Researcher: The target is an M15 family metallopeptidase from Enterococcus, possibly just one domain of it: MVDKRIATSYEALKAAAKKVNINLHLVSSYRSVAYQKQVFNERVSQLESQDHLGREAAIKKAKLTMTEPGYSEHHTGLAVDVVDEKWLSSNPDMILDESYSKQPGAQWLQKNASRFGFIVRYPAGKENITKITYEPWHLRYVGIESAQYITTQDLTLEEYLTQLEKWEGYEH

The starting design is a 68-residue minibinder: MSDKELRERILSVAKRMILKGGPVEDAYTVLELLRGSRERREKLLSLLEFFERERGTVSQAIEEFRRS

Predicted complex (target, then binder):
């Protein structure tokens, strides 16, 4: 179930994928700050025990793969985590993993999500800008015009917003 | 603060709020509102900072700004 503001666009994305035999599966959409806190703390504890890290170090490492509570795009309802049913059925225990990027569904999303107003928010090779590792499943709604521009120009949202600031410089 | 610094601060706050999940179209609205008087731009900054602190959105700041 997706936020009302993006529901029409998401259903259109799903319908387009289905025409090429990709059955999209919504993993998450809205996420409360309380739930994100629970998930983040579980990851920190996992890192403390598995990697033998002190809590501060474990928090720092957790931030590389997960946003802090209160800072996730899911809190506003404009982001969704999406995979496809083929991936889900063959990988039930590890569905939100970077290896999804090699699957036809993920490749289709990367090439086509922008036609429906979505971008892959945390793309490969842009980690120095986004501060989050590659997430082929995480789509952020930005509207069709912006999504197509961002994708065509190989930008992050961070870079796009910075370009808008510079565009207004011509008017001074 | 200079007009340049005021502009940069407004855009910086708006960008942070949009990156947290706010609607991208609000960036265009903020850019248009920057064409206003210095007094109006200072009011805009105040509202953006208030709603950022309250975990609100640029949309909320714009709505309040237009009432004033």
């Amino acid at each position: 179930m997706v936020d009302k503001r993006i529901a029409t666009s998401y259903e259109a994305l799903k319908a387009a994928a289905k025409k090429v035999n990709i059955n999209l599966h919504l993993v998450s959409s809205y996420r409360s700050v309380a739930y994100q806190k629970q998930v983040f703390n579980e990851r920190v504890s996992q890192l403390e025990s598995q990697d033998h890290l002190g809590r501060e170090a474990a928090i720092k490492k957790a931030k590389l793969t997960m946003t802090e509570p209160g800072y996730s795009e899911h809190h506003t309802g404009l982001a969704v985590d999406v995979v496809d049913e083929k991936w889900l059925s063959s990988n039930p225990d590890m569905i939100l993993d970077e290896s999804y990027s090699k699957q036809p569904g993920a490749q289709w999303l990367q090439k086509n999500a922008s036609r429906f107003g979505f971008i892959v928010r945390y793309p490969a090779g842009k980690e120095n800008i986004t501060k989050i590792t590659y997430e082929p499943w995480h789509l952020r709604y930005v509207g069709i015009e912006s999504a197509q521009y961002i994708t065509t120009q190989d930008l992050t949202l961070e870079e796009y917003l910075t370009q808008l600031e510079k565009w207004e410089g011509y008017e001074h | 603060m200079s007009d340049k610094e005021l502009r940069e601060r407004i855009l910086s706050v708006a960008k942070r709020m949009i990156l947290k999940g706010g609607p991208v179209e609000d960036a265009y609205t903020v850019l248009e509102l920057l064409r206003g008087s210095r007094e109006r731009r200072e009011k805009l900054l105040s509202l953006l900072e208030f709603f950022e602190r309250e975990r609100g959105t640029v949309s909320q700041a714009i709505e309040e700004f237009r009432r004033s």

Where do they meet?

Modeller: The binder's first helix lies against a target helix bearing Leu157, Glu158, Leu161, Thr162 and Glu165. The binder loop that follows reaches the target's Thr76, Leu78 and Arg140, and its second helix meets Val142, Tyr160 and Leu164. Every structure and binding outcome here is computed, with nothing measured in a lab. Edits are to the binder, each judged against the parent sequence, meaning the best design so far.

Researcher: What's Lys15→Glu likely to do to binding?

Modeller: Likely diminish it greatly. Lys15, in the first helix, lies against the target's Leu161, hydrogen-bonds to Thr162 and forms a salt bridge with Glu165. The mutant has no reliable placement, probably because glutamate brings negative charge to an already acidic surface.

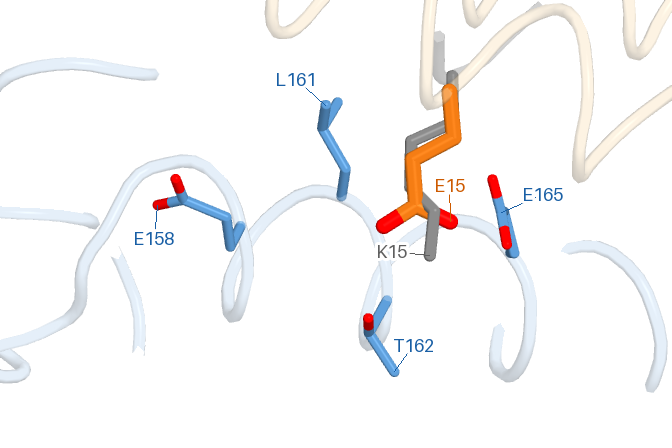
Lys15→Glu near the target's Glu158, Leu161, Thr162 and Glu165, with the old side chain gray, the new one orange and target residues blue. Here and below, any dashes link polar atoms that lie close in one sampled model; only those that persist from model to model count as bonds in the text.

Researcher: Is Leu19→Asp favourable or unfavourable?

Modeller: Strongly unfavourable, by prediction. Leu19, late in the first helix, nestles against the target's Leu157, Glu158 and Leu161. With aspartate, the complex can't be modelled with confidence. A short, charged side chain presumably covers those leucines poorly and repels Glu158.

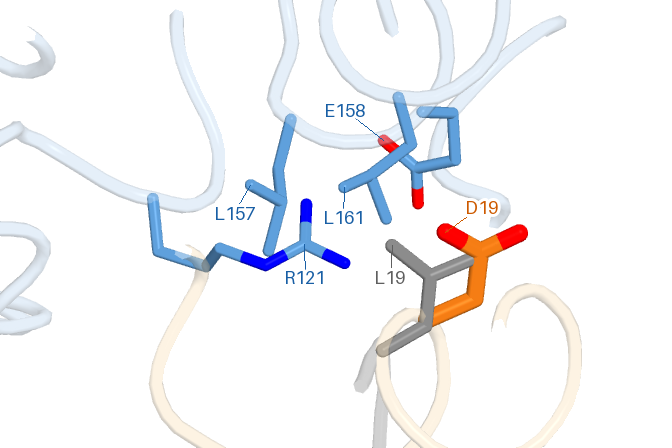
Leu19→Asp with the target's Arg121, Leu157, Glu158 and Leu161.

Researcher: Tell me whether Arg35→Val leaves binding better or worse than the parent sequence.

Modeller: Predicted worse. Arg35, in the second helix, only grazes the target's Glu171, and valine makes no lasting contact. So faint a touch hardly explains the drop, though positive charge may help near an acidic target.

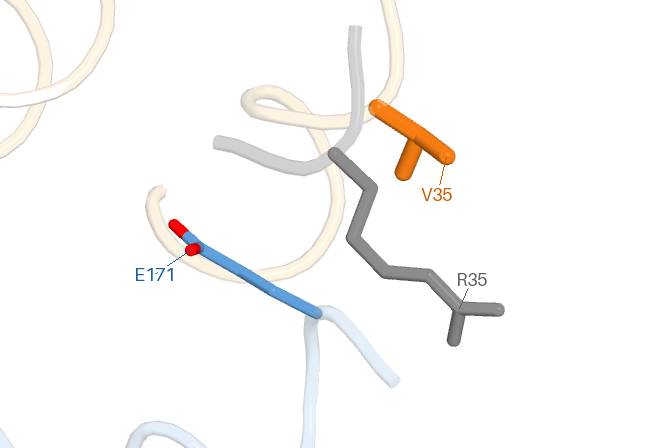
Arg35→Val with the target's Glu171.

Researcher: What's Gly22→Tyr likely to do?

Modeller: Likely diminish binding. This loop glycine hydrogen-bonds through its backbone to the target's Arg140. Tyrosine keeps that bond and adds contact with Thr76, so the contacts don't account for the loss. The loop may need a conformation that comes more easily to glycine.

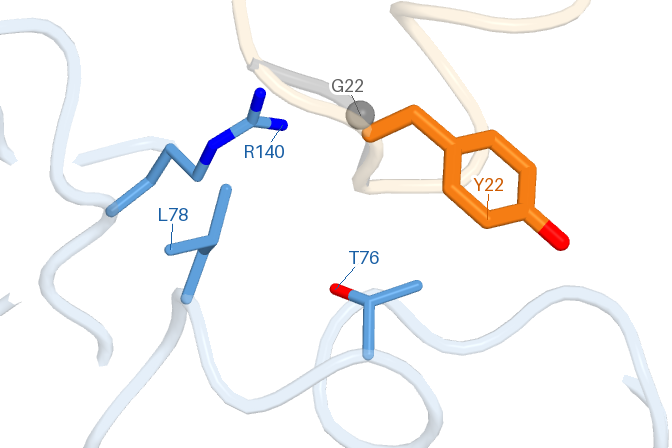
Gly22→Tyr with the target's Thr76, Leu78 and Arg140.

Researcher: State whether Leu31→Tyr is favourable or unfavourable.

Modeller: Neither; it looks neutral in the prediction. Leu31, in the second helix, just brushes the target's Leu164. Tyrosine rests against Leu164, Glu165 and Glu168 and hydrogen-bonds to the Glu165 backbone, but the binder's Arg7 loses its own bond to that backbone. Gain and loss may cancel, and the parent sequence stays.

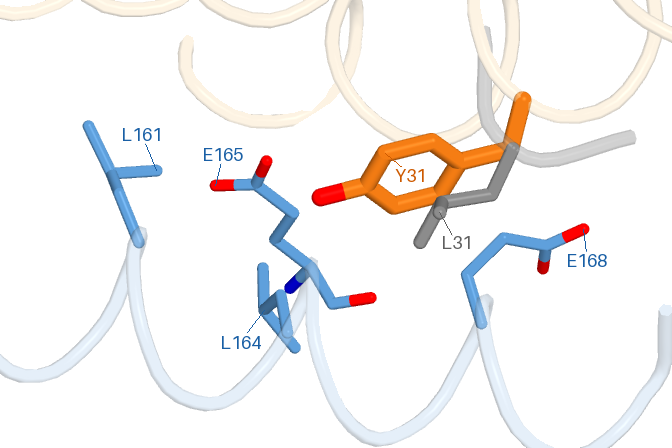
Leu31→Tyr with the target's Leu161, Leu164, Glu165 and Glu168.

Researcher: Does Leu31→Pro leave binding better or worse?

Modeller: Worse, as modelled. Leucine's light touch on the target's Leu164 gives way to an uncertain docking of the whole binder. Proline lacks the backbone NH that a helix uses for hydrogen bonding, so it probably distorts the second helix.

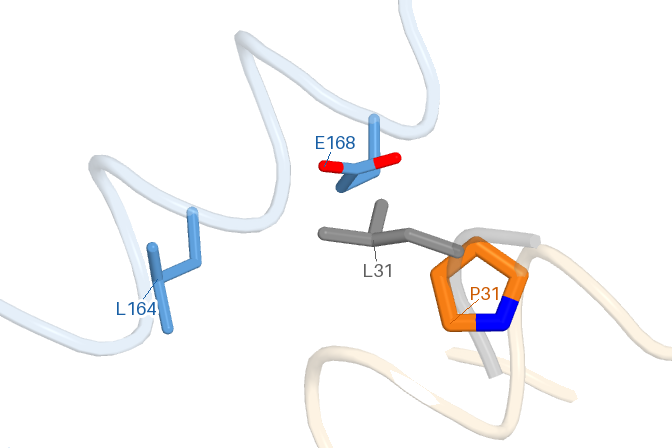
Leu31→Pro with the target's Leu164 and Glu168.

Researcher: What's Lys15→Ile likely to do to binding?

Modeller: Likely nothing much, so it isn't kept. Isoleucine gives up the hydrogen bond to the target's Thr162 and the salt bridge, but sits against Leu161 and Glu165. Positive charge therefore seems dispensable here if nonpolar contact replaces it, even though negative charge is badly tolerated.

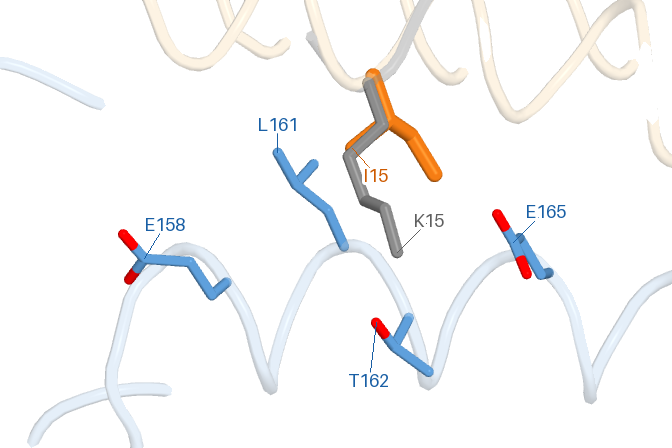
Lys15→Ile with the target's Glu158, Leu161, Thr162 and Glu165.

Researcher: Is Leu31→Glu favourable or unfavourable?

Modeller: Predicted to be very unfavourable. Where leucine skims the target's Leu164, glutamate leaves no dependable binding arrangement. The tyrosine mutant showed that this position can reach Glu165 and Glu168, so repulsion is a plausible cause. A position with little contact can still be sensitive to charge.

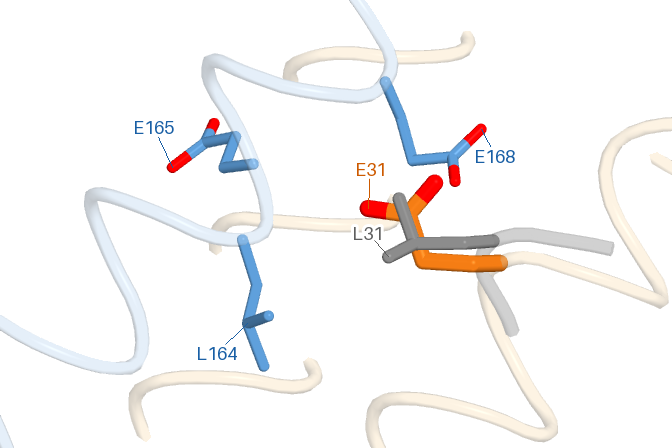
Leu31→Glu with the target's Leu164, Glu165 and Glu168.

Researcher: Tell me whether Leu19→Val binds better or worse.

Modeller: Worse, the prediction says. Valine still touches the target's Glu158 and gains a backbone hydrogen bond to Arg121, but loses Leu157 and Leu161. Elsewhere, the binder's Arg55 bonds to the backbone of the target's Pro69, while Lys15 loses its salt bridge. Being nonpolar appears insufficient without leucine's reach.

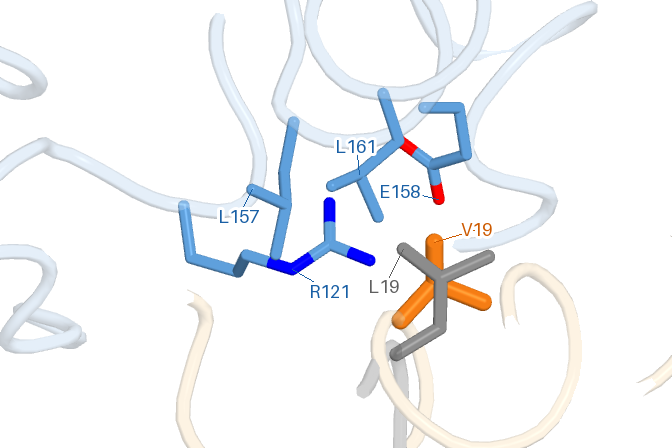
Leu19→Val with the target's Arg121, Leu157, Glu158 and Leu161.

Researcher: What's Ile18→Lys likely to do?

Modeller: Likely diminish binding sharply. Ile18, in the first helix, presses its side chain against the target's Leu161 and hydrogen-bonds through its backbone to Arg140. The mutant finds no convincing fit. Lysine probably suits neither neighbour, one being nonpolar and the other positive.

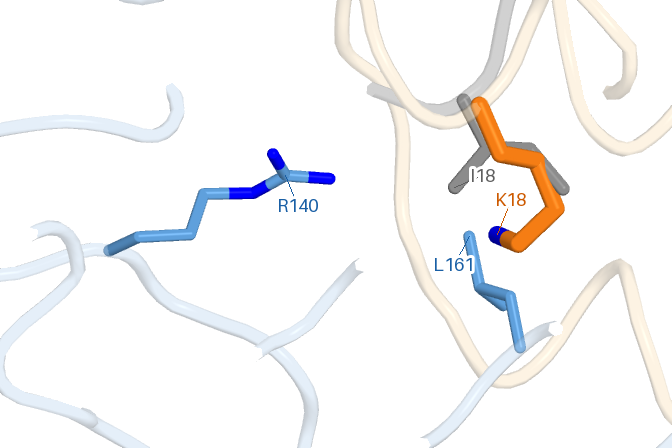
Ile18→Lys with the target's Arg140 and Leu161.

Researcher: State whether Pro23→Glu is favourable or unfavourable.

Modeller: Favourable in the prediction, and this mutant becomes the parent sequence. Pro23, in the loop, rests on the target's Leu78. Glutamate trades that contact for a salt bridge with the target's Arg5. An acid seems to suit this spot because it faces a basic residue, unlike positions 15, 19 and 31.

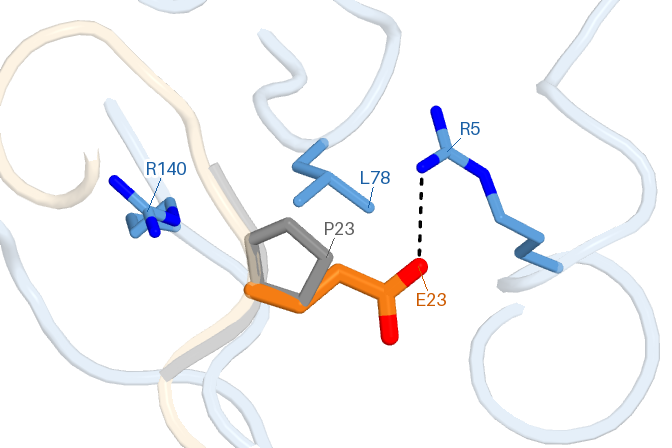
Pro23→Glu with the target's Arg5, Leu78 and Arg140.

Researcher: Does Glu23→Arg leave binding better or worse than that parent sequence?

Modeller: Predicted worse. The salt bridge to the target's Arg5 disappears, and arginine makes only glancing contact with Leu78 and Arg140. That supports the idea that glutamate helps through its charge, so Glu23 stays.

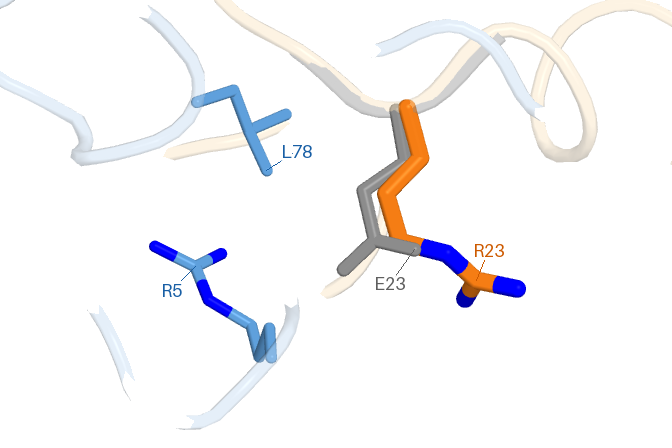
Glu23→Arg with the target's Arg5 and Leu78.

Researcher: What's Gly21→Ile likely to do to binding?

Modeller: Likely diminish it severely. Gly21, in the loop, makes a backbone hydrogen bond to the target's Thr76. With isoleucine, the binder's position becomes uncertain. A bulky, branched side chain may crowd this close approach or restrict the turn.

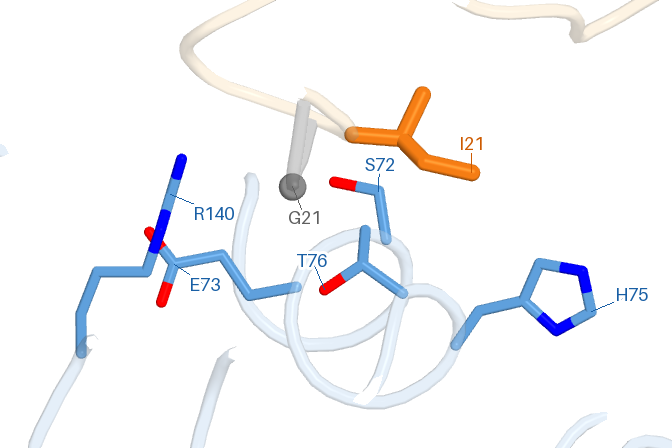
Gly21→Ile with the target's Ser72, Glu73, His75, Thr76 and Arg140.

Researcher: Is Lys15→Pro favourable or unfavourable?

Modeller: Highly unfavourable, as computed. Proline keeps contact with the target's Leu161 but loses Thr162 and Glu165. Isoleucine also gave up the polar bonds, at no clear cost, so the likelier causes are a disrupted first helix and the missing contact with Glu165.

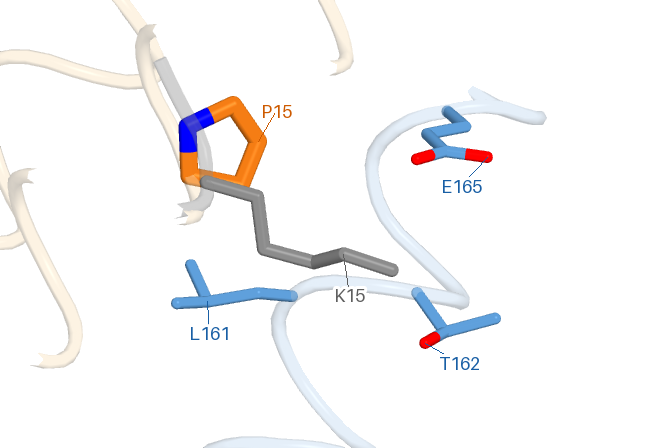
Lys15→Pro with the target's Leu161, Thr162 and Glu165.

Researcher: Tell me whether Tyr28→Val binds better or worse.

Modeller: It's expected to bind worse. In the parent sequence, Tyr28 on the second helix hydrogen-bonds to the target's Tyr160 and lies against Leu164 and Tyr170. Valine holds none of these contacts, presumably being too short. The binder's Leu31 picks up Glu168, which apparently doesn't compensate.

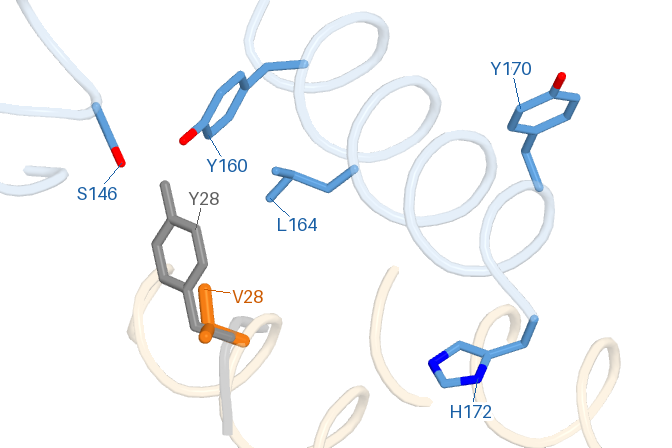
Tyr28→Val with the target's Ser146, Tyr160, Leu164, Tyr170 and His172.

Researcher: What's Leu19→Glu likely to do?

Modeller: Likely diminish binding. Like valine, glutamate loses the target's Leu157 and Leu161 and gains a backbone bond to Arg121. It still touches Glu158, now placing like charges close together. The binder's Lys15 leans on Thr162 but loses its salt bridge. All the replacements at position 19 suggest that leucine's contact with the target's leucines matters.

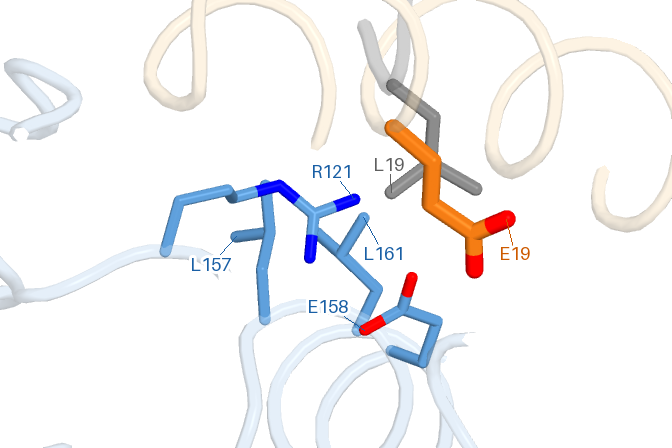
Leu19→Glu with the target's Arg121, Leu157, Glu158 and Leu161.

Researcher: State whether Tyr28→Phe is favourable or unfavourable.

Modeller: Predicted favourable, so it joins Glu23 in the parent sequence. Phenylalanine stays against the target's Leu164 while losing the Tyr160 hydrogen bond and the Tyr170 contact. The binder's Arg7 gains a bond to the backbone of the target's Trp167. Taken with valine, this suggests the ring matters more than the hydroxyl, though the contacts don't fully explain the gain.

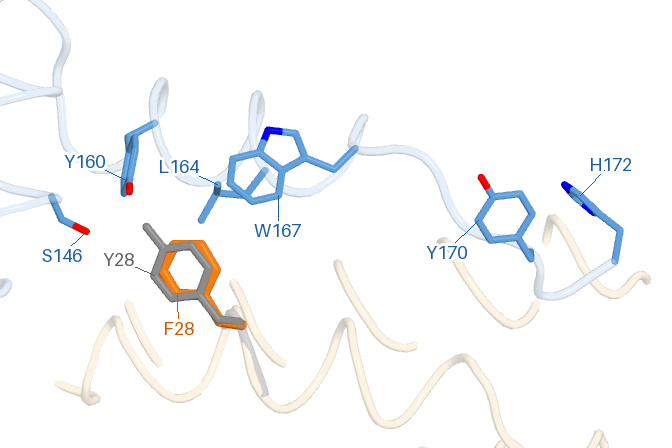
Tyr28→Phe with the target's Ser146, Tyr160, Leu164, Trp167, Tyr170 and His172.

Researcher: Does Leu11→Tyr leave binding better or worse?

Modeller: Better, by prediction, and it's carried forward too. Leu11, in the first helix, contacts only the target's Glu165. Tyrosine keeps that, extends onto Leu161 and hydrogen-bonds to its backbone. The binder's Leu31 also settles against Leu164 and Glu168, and Arg35 forms a salt bridge with Glu168, while Arg7 loses its Trp167 bond. The larger side chain may help seat both helices.

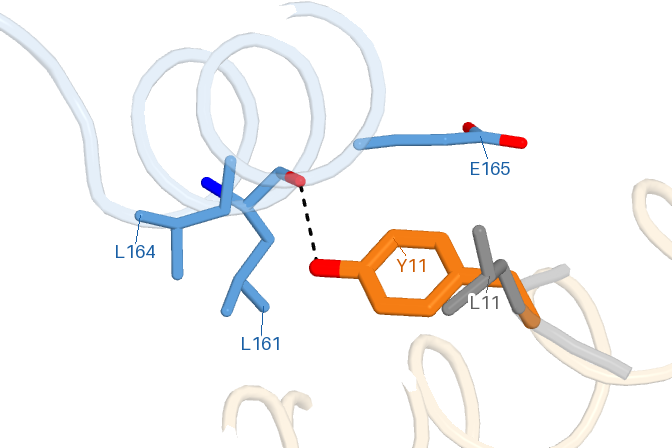
Leu11→Tyr with the target's Leu161, Leu164 and Glu165.

Researcher: What's Gly21→Gln likely to do to binding?

Modeller: Likely diminish it, so glycine stays. Glutamine rests against the target's Thr76 but loses the backbone hydrogen bond to it. With both polar and nonpolar replacements faring badly, the loop seems to need glycine's small size or flexibility.

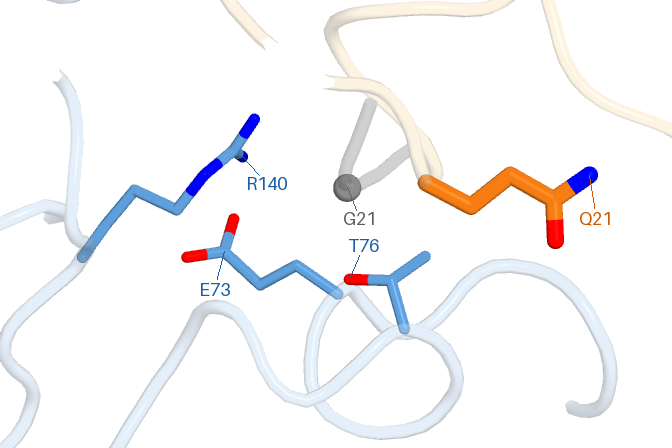
Gly21→Gln with the target's Glu73, Thr76 and Arg140.

Researcher: Which design comes out best overall?

Modeller: The one carrying Leu11→Tyr/Pro23→Glu/Tyr28→Phe. Its interface is modelled with confidence, and its predicted binding is far better than the starting design's. Its sequence is: MSDKELRERIYSVAKRMILKGGEVEDAFTVLELLRGSRERREKLLSLLEFFERERGTVSQAIEEFRRS

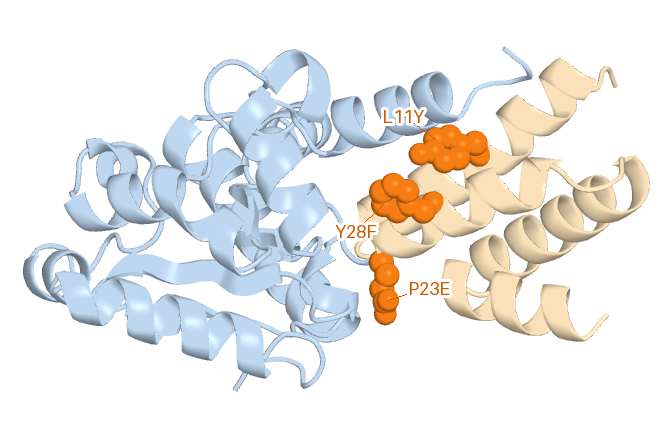
The final complex, with the target pale blue, the binder pale orange and the side chains at positions 11, 23 and 28 as orange spheres.

Researcher: What does this target want from a binder?

Modeller: The predictions favour nonpolar cover for the target's Leu157, Leu161 and Leu164. On the binder, that means Ile18 and Leu19, a tyrosine at 11 that also bonds to the target's backbone, and an aromatic ring at 28, preferably phenylalanine. Position 15 accepts lysine or isoleucine, and 31 accepts leucine or tyrosine.

They also favour glycines at 21 and 22, whose backbones bond to the target's Thr76 and Arg140, and charges matched to their surroundings: Glu23 facing the target's Arg5, and Arg35 facing its Glu168.

They disfavour acids at 15, 19 and 31, positive charge at 18 and 23, proline at helical positions 15 and 31, bulk in place of the loop glycines, and shortening 19, 28 or 35 to valine.